# Editing a minibinder against a TetR-like C-terminal domain

The target was a TetR-like C-terminal domain-containing protein from Actinomycetota.

Target sequence: RAGGDALRAVAAAYRDYARRHPGRYPAAQRSPDADDPDHVAASDRAVGAIYAILRGYGLDGDDAVDATRTLRSALHGFLALESAGGFGLPRDVDRSYDRLVAGLDVAFRSWPREG

Starting binder sequence: LRELLAELEREYDEAFALFEEYERRPLPEDPDDPEVRAVIRRARAALSSAQIFFQFFGSERALKAALGEEEGEETVRGYAEELRELARLLRARQ

The two are predicted to dock like this:
Amino acid sequence: RAGGDALRAVAAAYRDYARRHPGRYPAAQRSPDADDPDHVAASDRAVGAIYAILRGYGLDGDDAVDATRTLRSALHGFLALESAGGFGLPRDVDRSYDRLVAGLDVAFRSWPREG
Amino acid sequence: LRELLAELEREYDEAFALFEEYERRPLPEDPDDPEVRAVIRRARAALSSAQIFFQFFGSERALKAALGEEEGEETVRGYAEELRELARLLRARQ
């Protein structure tokens, strides 16, 4: 379960960072400037550690790219909706976040492979 | 590894503040000055890379779980060195 533990730890860090640095968090979500090769290279290096987590699920190559996009989209979407006040129902939002992460764990364990 | 992450955060905060100050200065007579553009590109690359790293791996638990202690320390030191170099660049332009 090493992959799942790493996923939960990263998801917790992600949410904690956004809470501690609300001004910095939106800046980090911008796509690299495609006309700036140094910015593109720096962004690629920064997500490289995420690939280590995904290798724990047996995902590499194009599968790891798509899985990384899934992970970032899910966490970003949750936090964006939360910060916009989109979770008005009387349900513990922390529990909902934990369920999102558990769902990602299931998805990555059963992710279709290209090989 | 906790102490290295705290040091990295300090280096990030310092470089970030220097870059904000750099951006607030009145620009030279030519706003398309290639030297100014190069500084902005370098700073944006280094700061955004470190910020993305912090976003996912700014905790000892996350870093150890993803990379292990030895590779985690090496990675953190690499980011800290790059941020120190950026800070030196920005100070030279004050």
């Amino acid at each position: 379960r090493a992959g799942g533990d790493a996923l939960r730890a990263v998801a917790a860090a992600y949410r904690d960072y956004a809470r501690r640095h609300p001004g910095r968090y939106p800046a980090a979500q911008r796509s690299p400037d495609a006309d700036d090769p140094d910015h593109v290279a720096a962004s690629d290096r920064a997500v490289g550690a995420i690939y280590a987590i995904l290798r724990g699920y047996g995902l590499d190559g194009d599968d790891a790219v798509d899985a990384t996009r899934t992970l970032r989209s899910a966490l970003h979407g949750f936090l964006a909706l939360e910060s916009a006040g989109g979770f008005g129902l009387p349900r513990d939002v922390d529990r909902s976040y934990d369920r999102l992460v558990a769902g990602l764990d299931v998805a990555f364990r059963s992710w279709p492979r290209e090989g | 590894l906790r102490e290295l992450l705290a040091e990295l955060e300090r280096e990030y905060d310092e470089a970030f503040a220097l870059f904000e100050e750099y951006e607030r200065r009145p620009l030279p007579e030519d706003p398309d000055d290639p030297e100014v553009r190069a500084v902005i590109r370098r700073a944006r690359a280094a700061l955004s890379s470190a910020q993305i790293f912090f976003q996912f791996f700014g905790s000892e638990r996350a870093l150890k779980a993803a990379l292990g202690e030895e590779e985690g320390e090496e990675t953190v030191r690499g980011y800290a060195e790059e941020l120190r170099e950026l800070a030196r660049l920005l100070r030279a332009r004050q």

All structures and outcomes here were computed by prediction, and none was confirmed by experiment.

## A45V

The first candidate enlarged Ala45, which lay on the binder's second helix against the target's His39. Predicted binding was essentially unchanged, and the starting design remained the running best. Valine also reached the target's Asp38, but binder Ser49 lost its hydrogen bond to the backbone of target Ala42, so gain and loss may have cancelled.

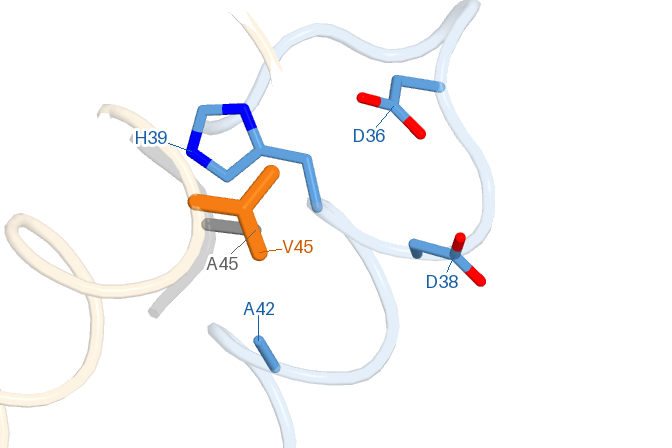
A45V, with the old side chain in gray, the new one in orange, and target Asp36, Asp38, His39 and Ala42 in blue. Dashes in these pictures mark polar contacts in a single prediction; the text counts only contacts that most of the models share.

## A46L, S48G and Q51N

On the same helix, Ala46 had no stable contact, Ser48 hydrogen-bonded to target His39, and Gln51 sat among target Tyr17, Arg24 and Ala28. Together the edits improved predicted binding and were carried forward.

Asn51 preserved glutamine's hydrogen bonds to Tyr17 and the Arg24 backbone, Leu46 grazed target Ala42, and Gly48 gave up the His39 bond. Binder Ser49 and Phe56 now reached target Ser43 and Leu71, respectively. Smaller side chains may have let the helix settle closer, though no single edit could be credited.

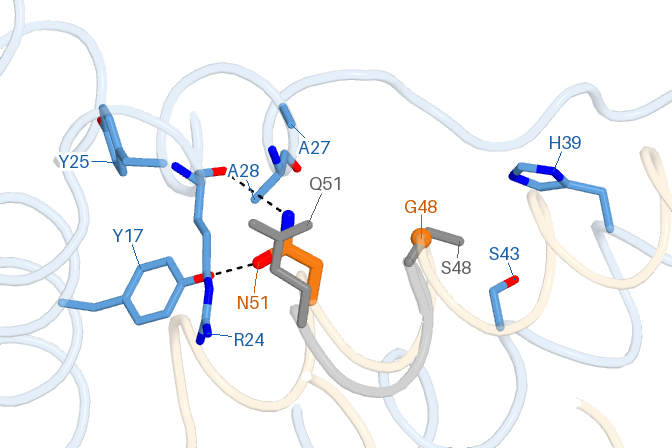
Q51N and S48G, with target residues including Tyr17, Arg24, Ala28 and His39.

## E82Y

Glu82, on the binder's fourth helix, formed a salt bridge with target Arg45. With tyrosine there, predicted binding was sharply reduced, and the edit was dropped. The binder could no longer be placed reliably. Trading a complementary charge for a bulky ring was a plausible cause, but the effects of charge and size could not be separated.

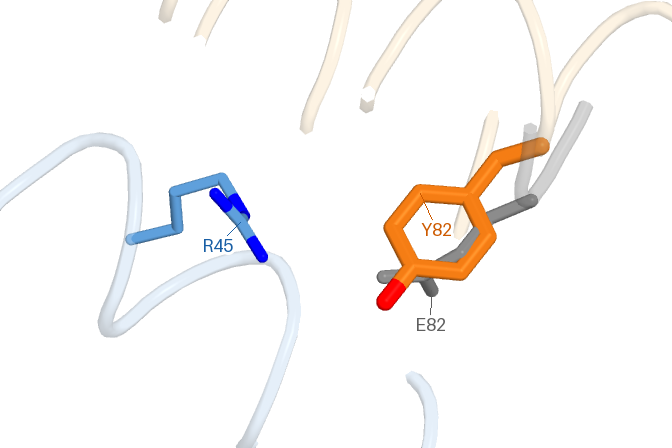
E82Y beside target Arg45.

## E9D

This edit shortened Glu9, a first-helix residue salt-bridged to target Arg24. The predicted effect was neutral, so glutamate stayed. Asp9 kept the bridge and added a backbone hydrogen bond with Arg24. Losses elsewhere, including binder Thr75's contact with target Arg45, perhaps offset that gain.

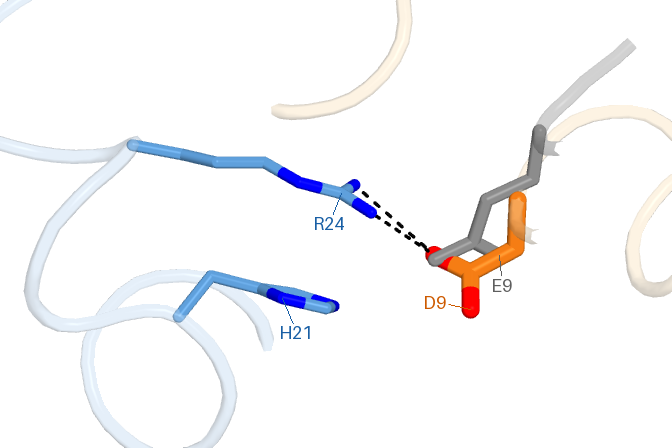
E9D with target His21 and Arg24.

## N51L and A66D

Binder Asn51 hydrogen-bonded to the target's Tyr17 and Arg24 backbone, while Ala66, on the third helix, touched target Ile53. The predicted effect of replacing both was strongly negative, and neither edit was kept. No dependable binding arrangement emerged. Either could have been responsible, since leucine's side chain cannot hydrogen-bond and aspartate would put a charge against a hydrophobic residue.

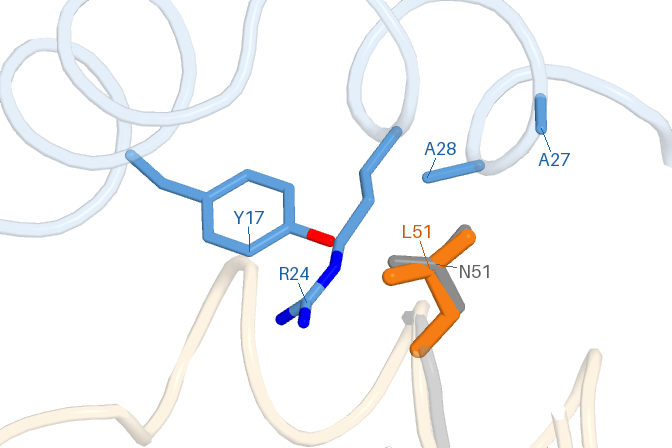
N51L laid onto the earlier design's pose, with target Tyr17, Arg24, Ala27 and Ala28.

## L67K and G78Q

Leu67, on the binder's third helix, rested on target Ala49, and Gly78, on the fourth, just brushed target Arg45. This candidate was predicted to diminish binding greatly and was set aside. Its position on the target was uncertain. Lysine may have brought charge into a nonpolar contact, or glutamine may have lacked room where glycine had fitted.

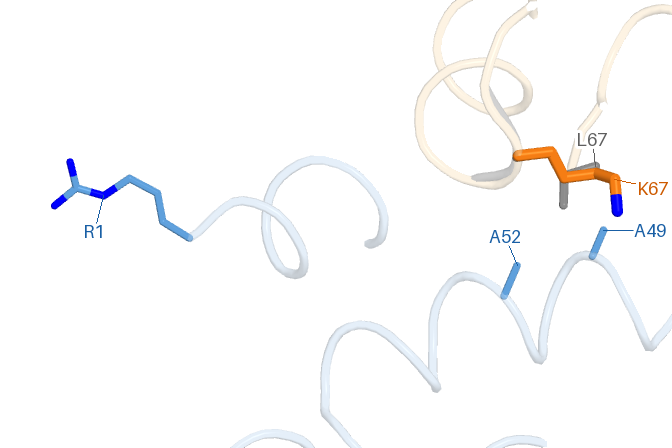
L67K near target Arg1, Ala49 and Ala52.

## F54L and T75I

Binder Phe54, on the second helix, lay against target Tyr17, and Thr75, on the fourth, against target Arg45. Predicted binding improved greatly, making this candidate the running best.

Both new residues kept the same partners. Binder Phe53 gained contact with target Ala49 and binder Gln55 with target Tyr25, while binder Ala66 left target Ile53. Leucine may have fitted beside Tyr17 more easily than a rigid ring, and isoleucine may have suited the aliphatic stem of Arg45, but this candidate alone could not apportion the gain.

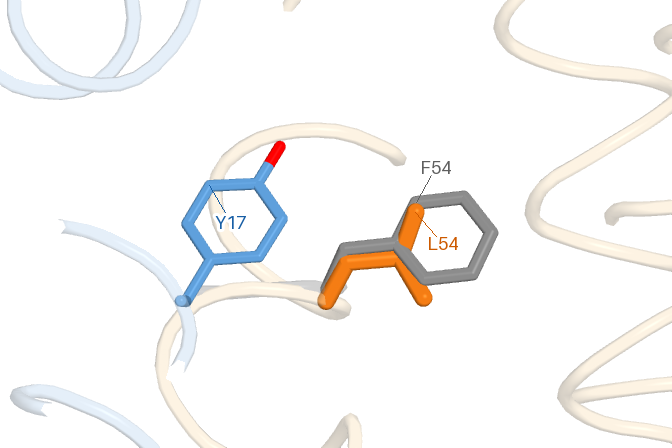
F54L beside target Tyr17.

## R44K, I52Y and I75V

In the running best, Arg44 skimmed target His39, Ile52 sat on target Ala46, and Ile75 leaned on target Arg45. These edits reduced predicted binding and were discarded.

Lys44 and Val75 retained their partners, and Tyr52 extended to target Ile50 and Arg72. However, binder Phe53, Gln55 and Phe56 lost contact with target Ala49, Tyr25 and Leu71, respectively. The larger ring possibly gained its reach at its neighbors' expense, although the other edits could have contributed.

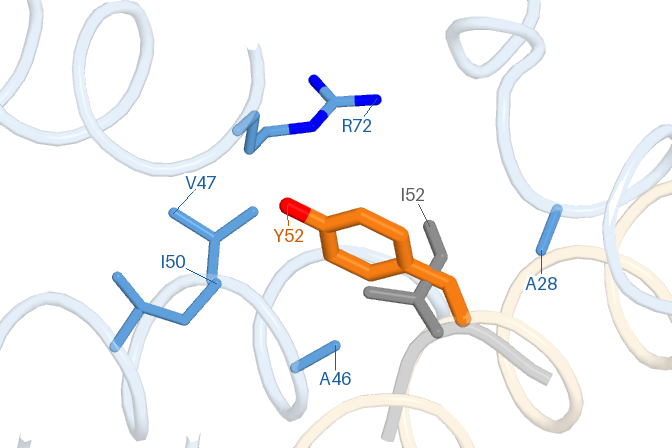
I52Y with target residues including Ala46, Ile50 and Arg72.

## A62K

Ala62, on the binder's third helix, nestled against target Ala9 and Val10. Lysine was predicted to diminish binding severely, so alanine stayed. There was no trustworthy pose to inspect, but closely packed helices that accommodate a methyl group probably had little room for a long, charged chain.

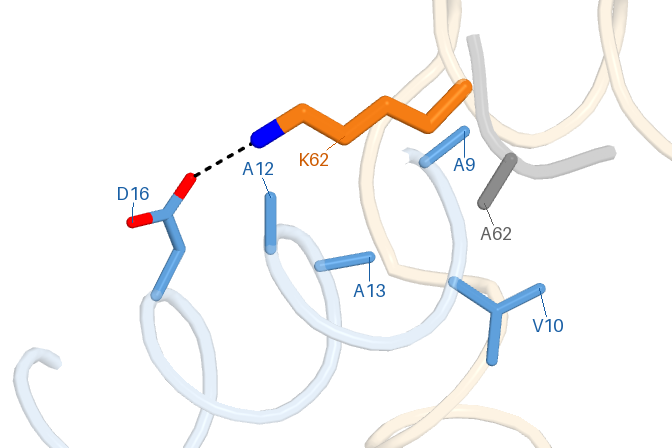
A62K with target Ala9, Val10, Ala12, Ala13 and Asp16.

## Q55R and E82Y

Binder Gln55 made a main-chain hydrogen bond with target Tyr14 and lay among Tyr14, Tyr17 and Tyr25, while binder Glu82 paired with target Arg45. The predicted effect was negative, and the running best stood.

Arg55 kept the main-chain bond but lost Tyr25, and Tyr82 found no lasting partner. Binder Asn51 also lost its bond to the target's Arg24 backbone. Given its earlier result, E82Y was a likely contributor, leaving the cost of Q55R unclear.

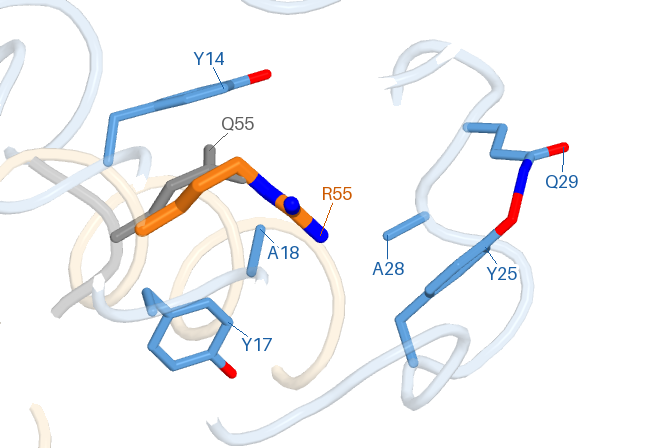
Q55R among target residues including Tyr14, Tyr17, Tyr25 and Gln29.

## R61M and A65P

On the binder's third helix, Arg61 formed a salt bridge with target Asp5 and touched Ala9, close to the like charge of target Arg8. Binder Ala65 met target Ala6. Predicted binding was much reduced, and both edits were rejected.

Met61 lost the bridge and only grazed Ala9, while Pro65 still touched Ala6. Proline lacks the backbone NH that helical hydrogen bonding needs, so a disturbed helix was as plausible a cause as the lost charge.

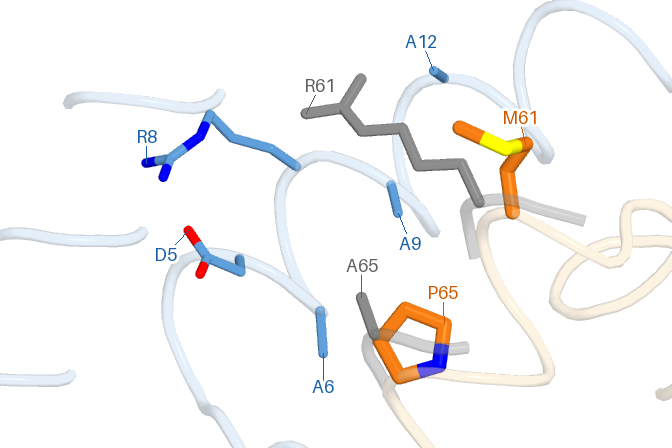
R61M and A65P with target Asp5, Ala6, Arg8, Ala9 and Ala12.

## E9W, F16E and E82S

Binder Glu9 now paired with target Arg20 and hydrogen-bonded to His21. Phe16, also on the binder's first helix, had no persistent contact, and Glu82 still bridged to target Arg45. Predicted binding stayed about level, so the edits were not adopted.

Trp9 lay against target Tyr17 and His21, Glu16 formed a salt bridge with target Arg24, and Ser82 scarcely reached Arg45. The Glu82 bridge thus appeared dispensable here, perhaps because the new first-helix contacts compensated.

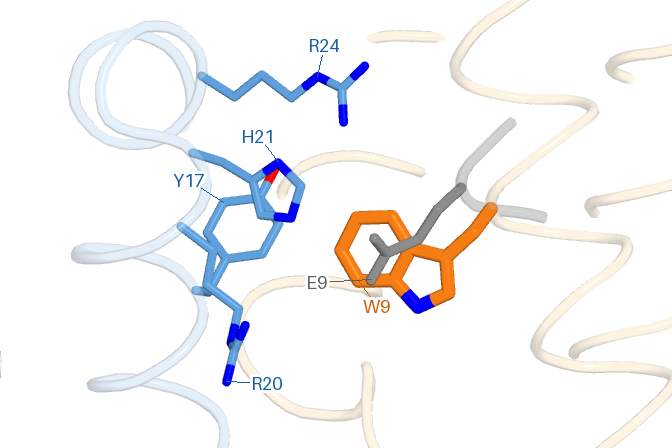
E9W with target Tyr17, Arg20, His21 and Arg24.

## A45M and L46G

Binder Ala45 contacted target His39, and its neighbor Leu46 lightly touched target Ala42 and Arg45. Editing both reduced predicted binding, leaving the running best in place. Met45 spread across target Asp36, Asp38 and His39, whereas Gly46 had no stable contact. Another glycine so near Gly48 may have loosened the binder's helix, outweighing methionine's added reach.

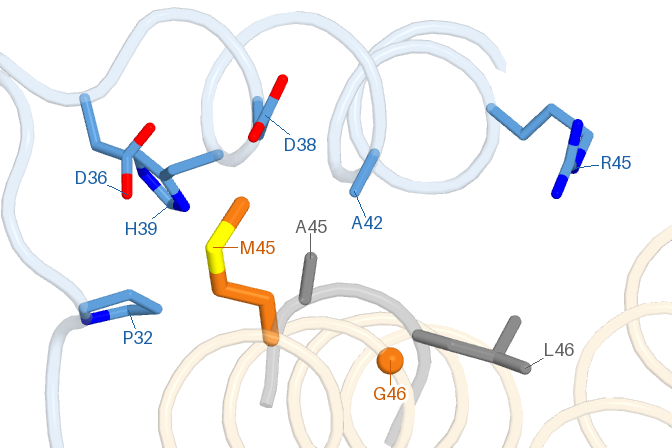
A45M and L46G with target residues including Asp36, Asp38, His39, Ala42 and Arg45.

## E9N

This candidate removed the charge of binder Glu9, the partner of target Arg20 and His21. The edit was predicted to boost binding and joined the running best.

Asn9 instead hydrogen-bonded with target Arg24, including through the backbone. A short, neutral amide may have suited that spot. Yet aspartate had made similar contacts in an earlier design without benefit, so the contacts did not fully explain the gain. Binder Arg61 also lost its bridge to target Asp5, suggesting that pairing was not essential.

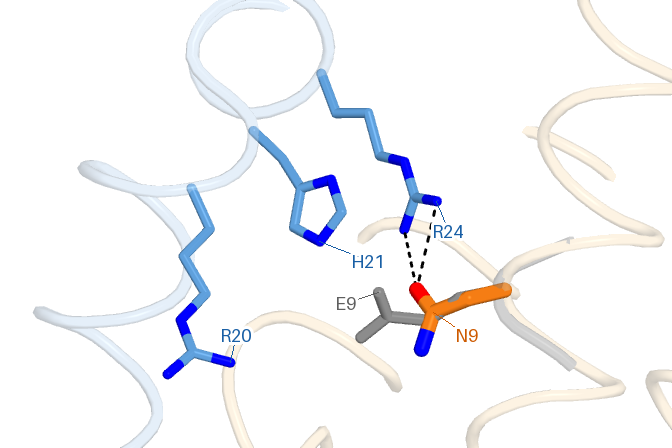
E9N with target Arg20, His21 and Arg24.

## Q55G

Binder Gln55 now lay against target Tyr14 and Tyr17 and hydrogen-bonded to target Gln29. Removing its side chain had a negative predicted effect, and glutamine was retained. Gly55 preserved only the main-chain bond with Tyr14. The lost side-chain contacts probably mattered, as might glycine's poor helix-forming tendency.

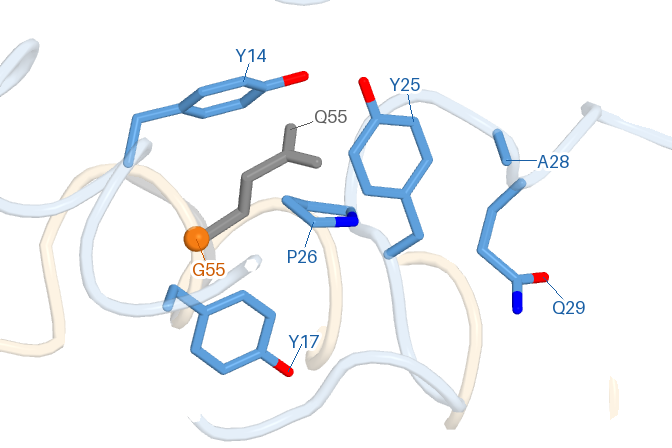
Q55G with target residues including Tyr14, Tyr17, Tyr25 and Gln29.

## N51E and A62F

Binder Asn51 still bonded to the target's Tyr17 and Arg24 backbone, and binder Ala62 still met target Ala9 and Val10. A large reduction in predicted binding followed these edits, and neither was kept. The complex was too uncertain to assign contacts. Glutamate lacks asparagine's side-chain hydrogen-bond donor, and phenylalanine, like lysine before it, may have been too large for position 62.

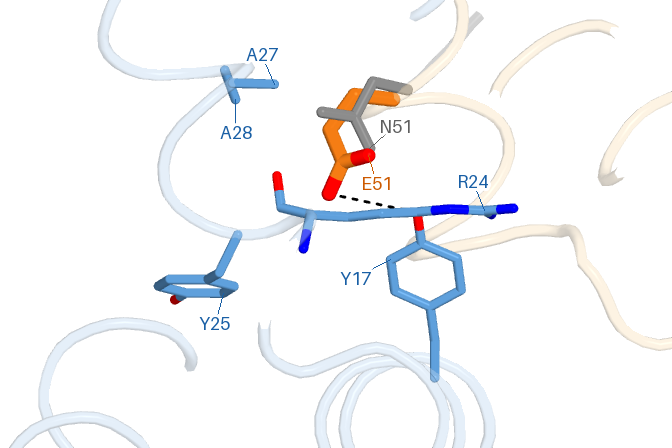
N51E with target Tyr17, Arg24, Tyr25, Ala27 and Ala28.

## R44L, F57R and E82T

Binder Arg44 had no regular partner, Phe57 covered the target's Val10, Ala49, Ile50 and Ile53, and Glu82 paired with target Arg45. The combined predicted effect was strongly negative, and the candidate was dropped. It had no reliable docked position. Placing arginine in that hydrophobic patch seemed the likeliest cause, although F57R was never tested alone.

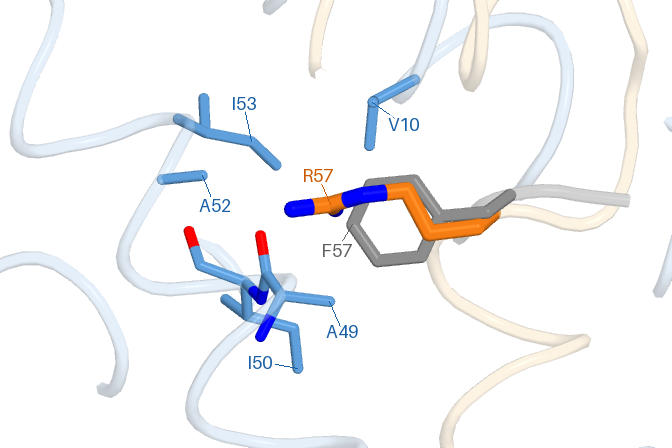
F57R laid onto the earlier design's pose, with target Val10, Ala49, Ile50, Ala52 and Ile53.

## L54F

This edit restored the original phenylalanine at binder Leu54, which touched target Tyr17. Predicted binding was greatly reduced, so leucine stayed.

Phe54 still contacted Tyr17, but binder Asn9 lost its backbone hydrogen bond with target Arg24. The larger ring may have disturbed the local fit, though that modest contact change hardly explained so large a loss. The reversal isolated position 54 and supported a role for F54L in the earlier gain, while the contribution of T75I remained unknown.

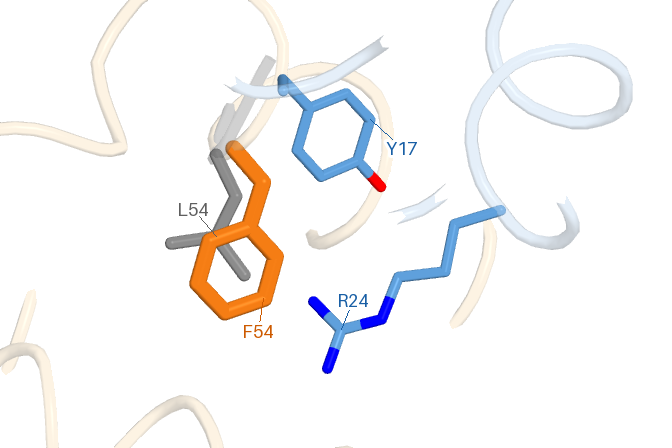
L54F with target Tyr17 and Arg24.

## The design carrying E9N, A46L, S48G, Q51N, F54L and T75I

The best design overall carried these six edits, and its predicted binding was greatly improved over the start.

Final binder sequence: LRELLAELNREYDEAFALFEEYERRPLPEDPDDPEVRAVIRRARALLGSANIFLQFFGSERALKAALGEEEGEEIVRGYAEELRELARLLRARQ

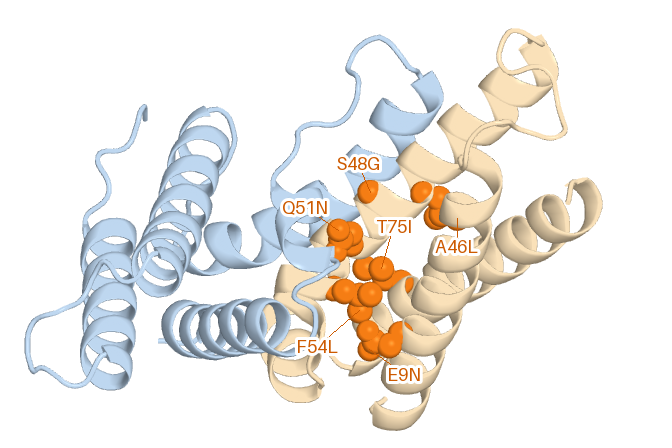
The whole final complex, with the target in pale blue, the binder in pale orange, and side chains that differ from the start as orange spheres.

The binder's second helix carried most of this confidently predicted interface, with Phe56 and Phe57 covering the hydrophobic surface around target Val10 and Ile50. Beside target Tyr17, the predictions favored leucine over phenylalanine at binder position 54 and glutamine over glycine at 55. They also favored asparagine at 9, facing target Arg24, and a small alanine at 62, against target Ala9 and Val10.

Evidence from combined edits was less direct, but pointed to a short amide at binder position 51 and aliphatic residues at 52, 67 and 75. Opposite target Arg45, glutamate at 82 was preferred to tyrosine, although serine was tolerated alongside other edits.

The predictions disfavored candidates that put charge on the nonpolar contacts at binder positions 57, 66 or 67, bulk at 52 or 62, proline at 65, or glycine at 46 or 55. Overall, they favored compact side chains matched to the local chemistry over larger ones that simply touched more of the target.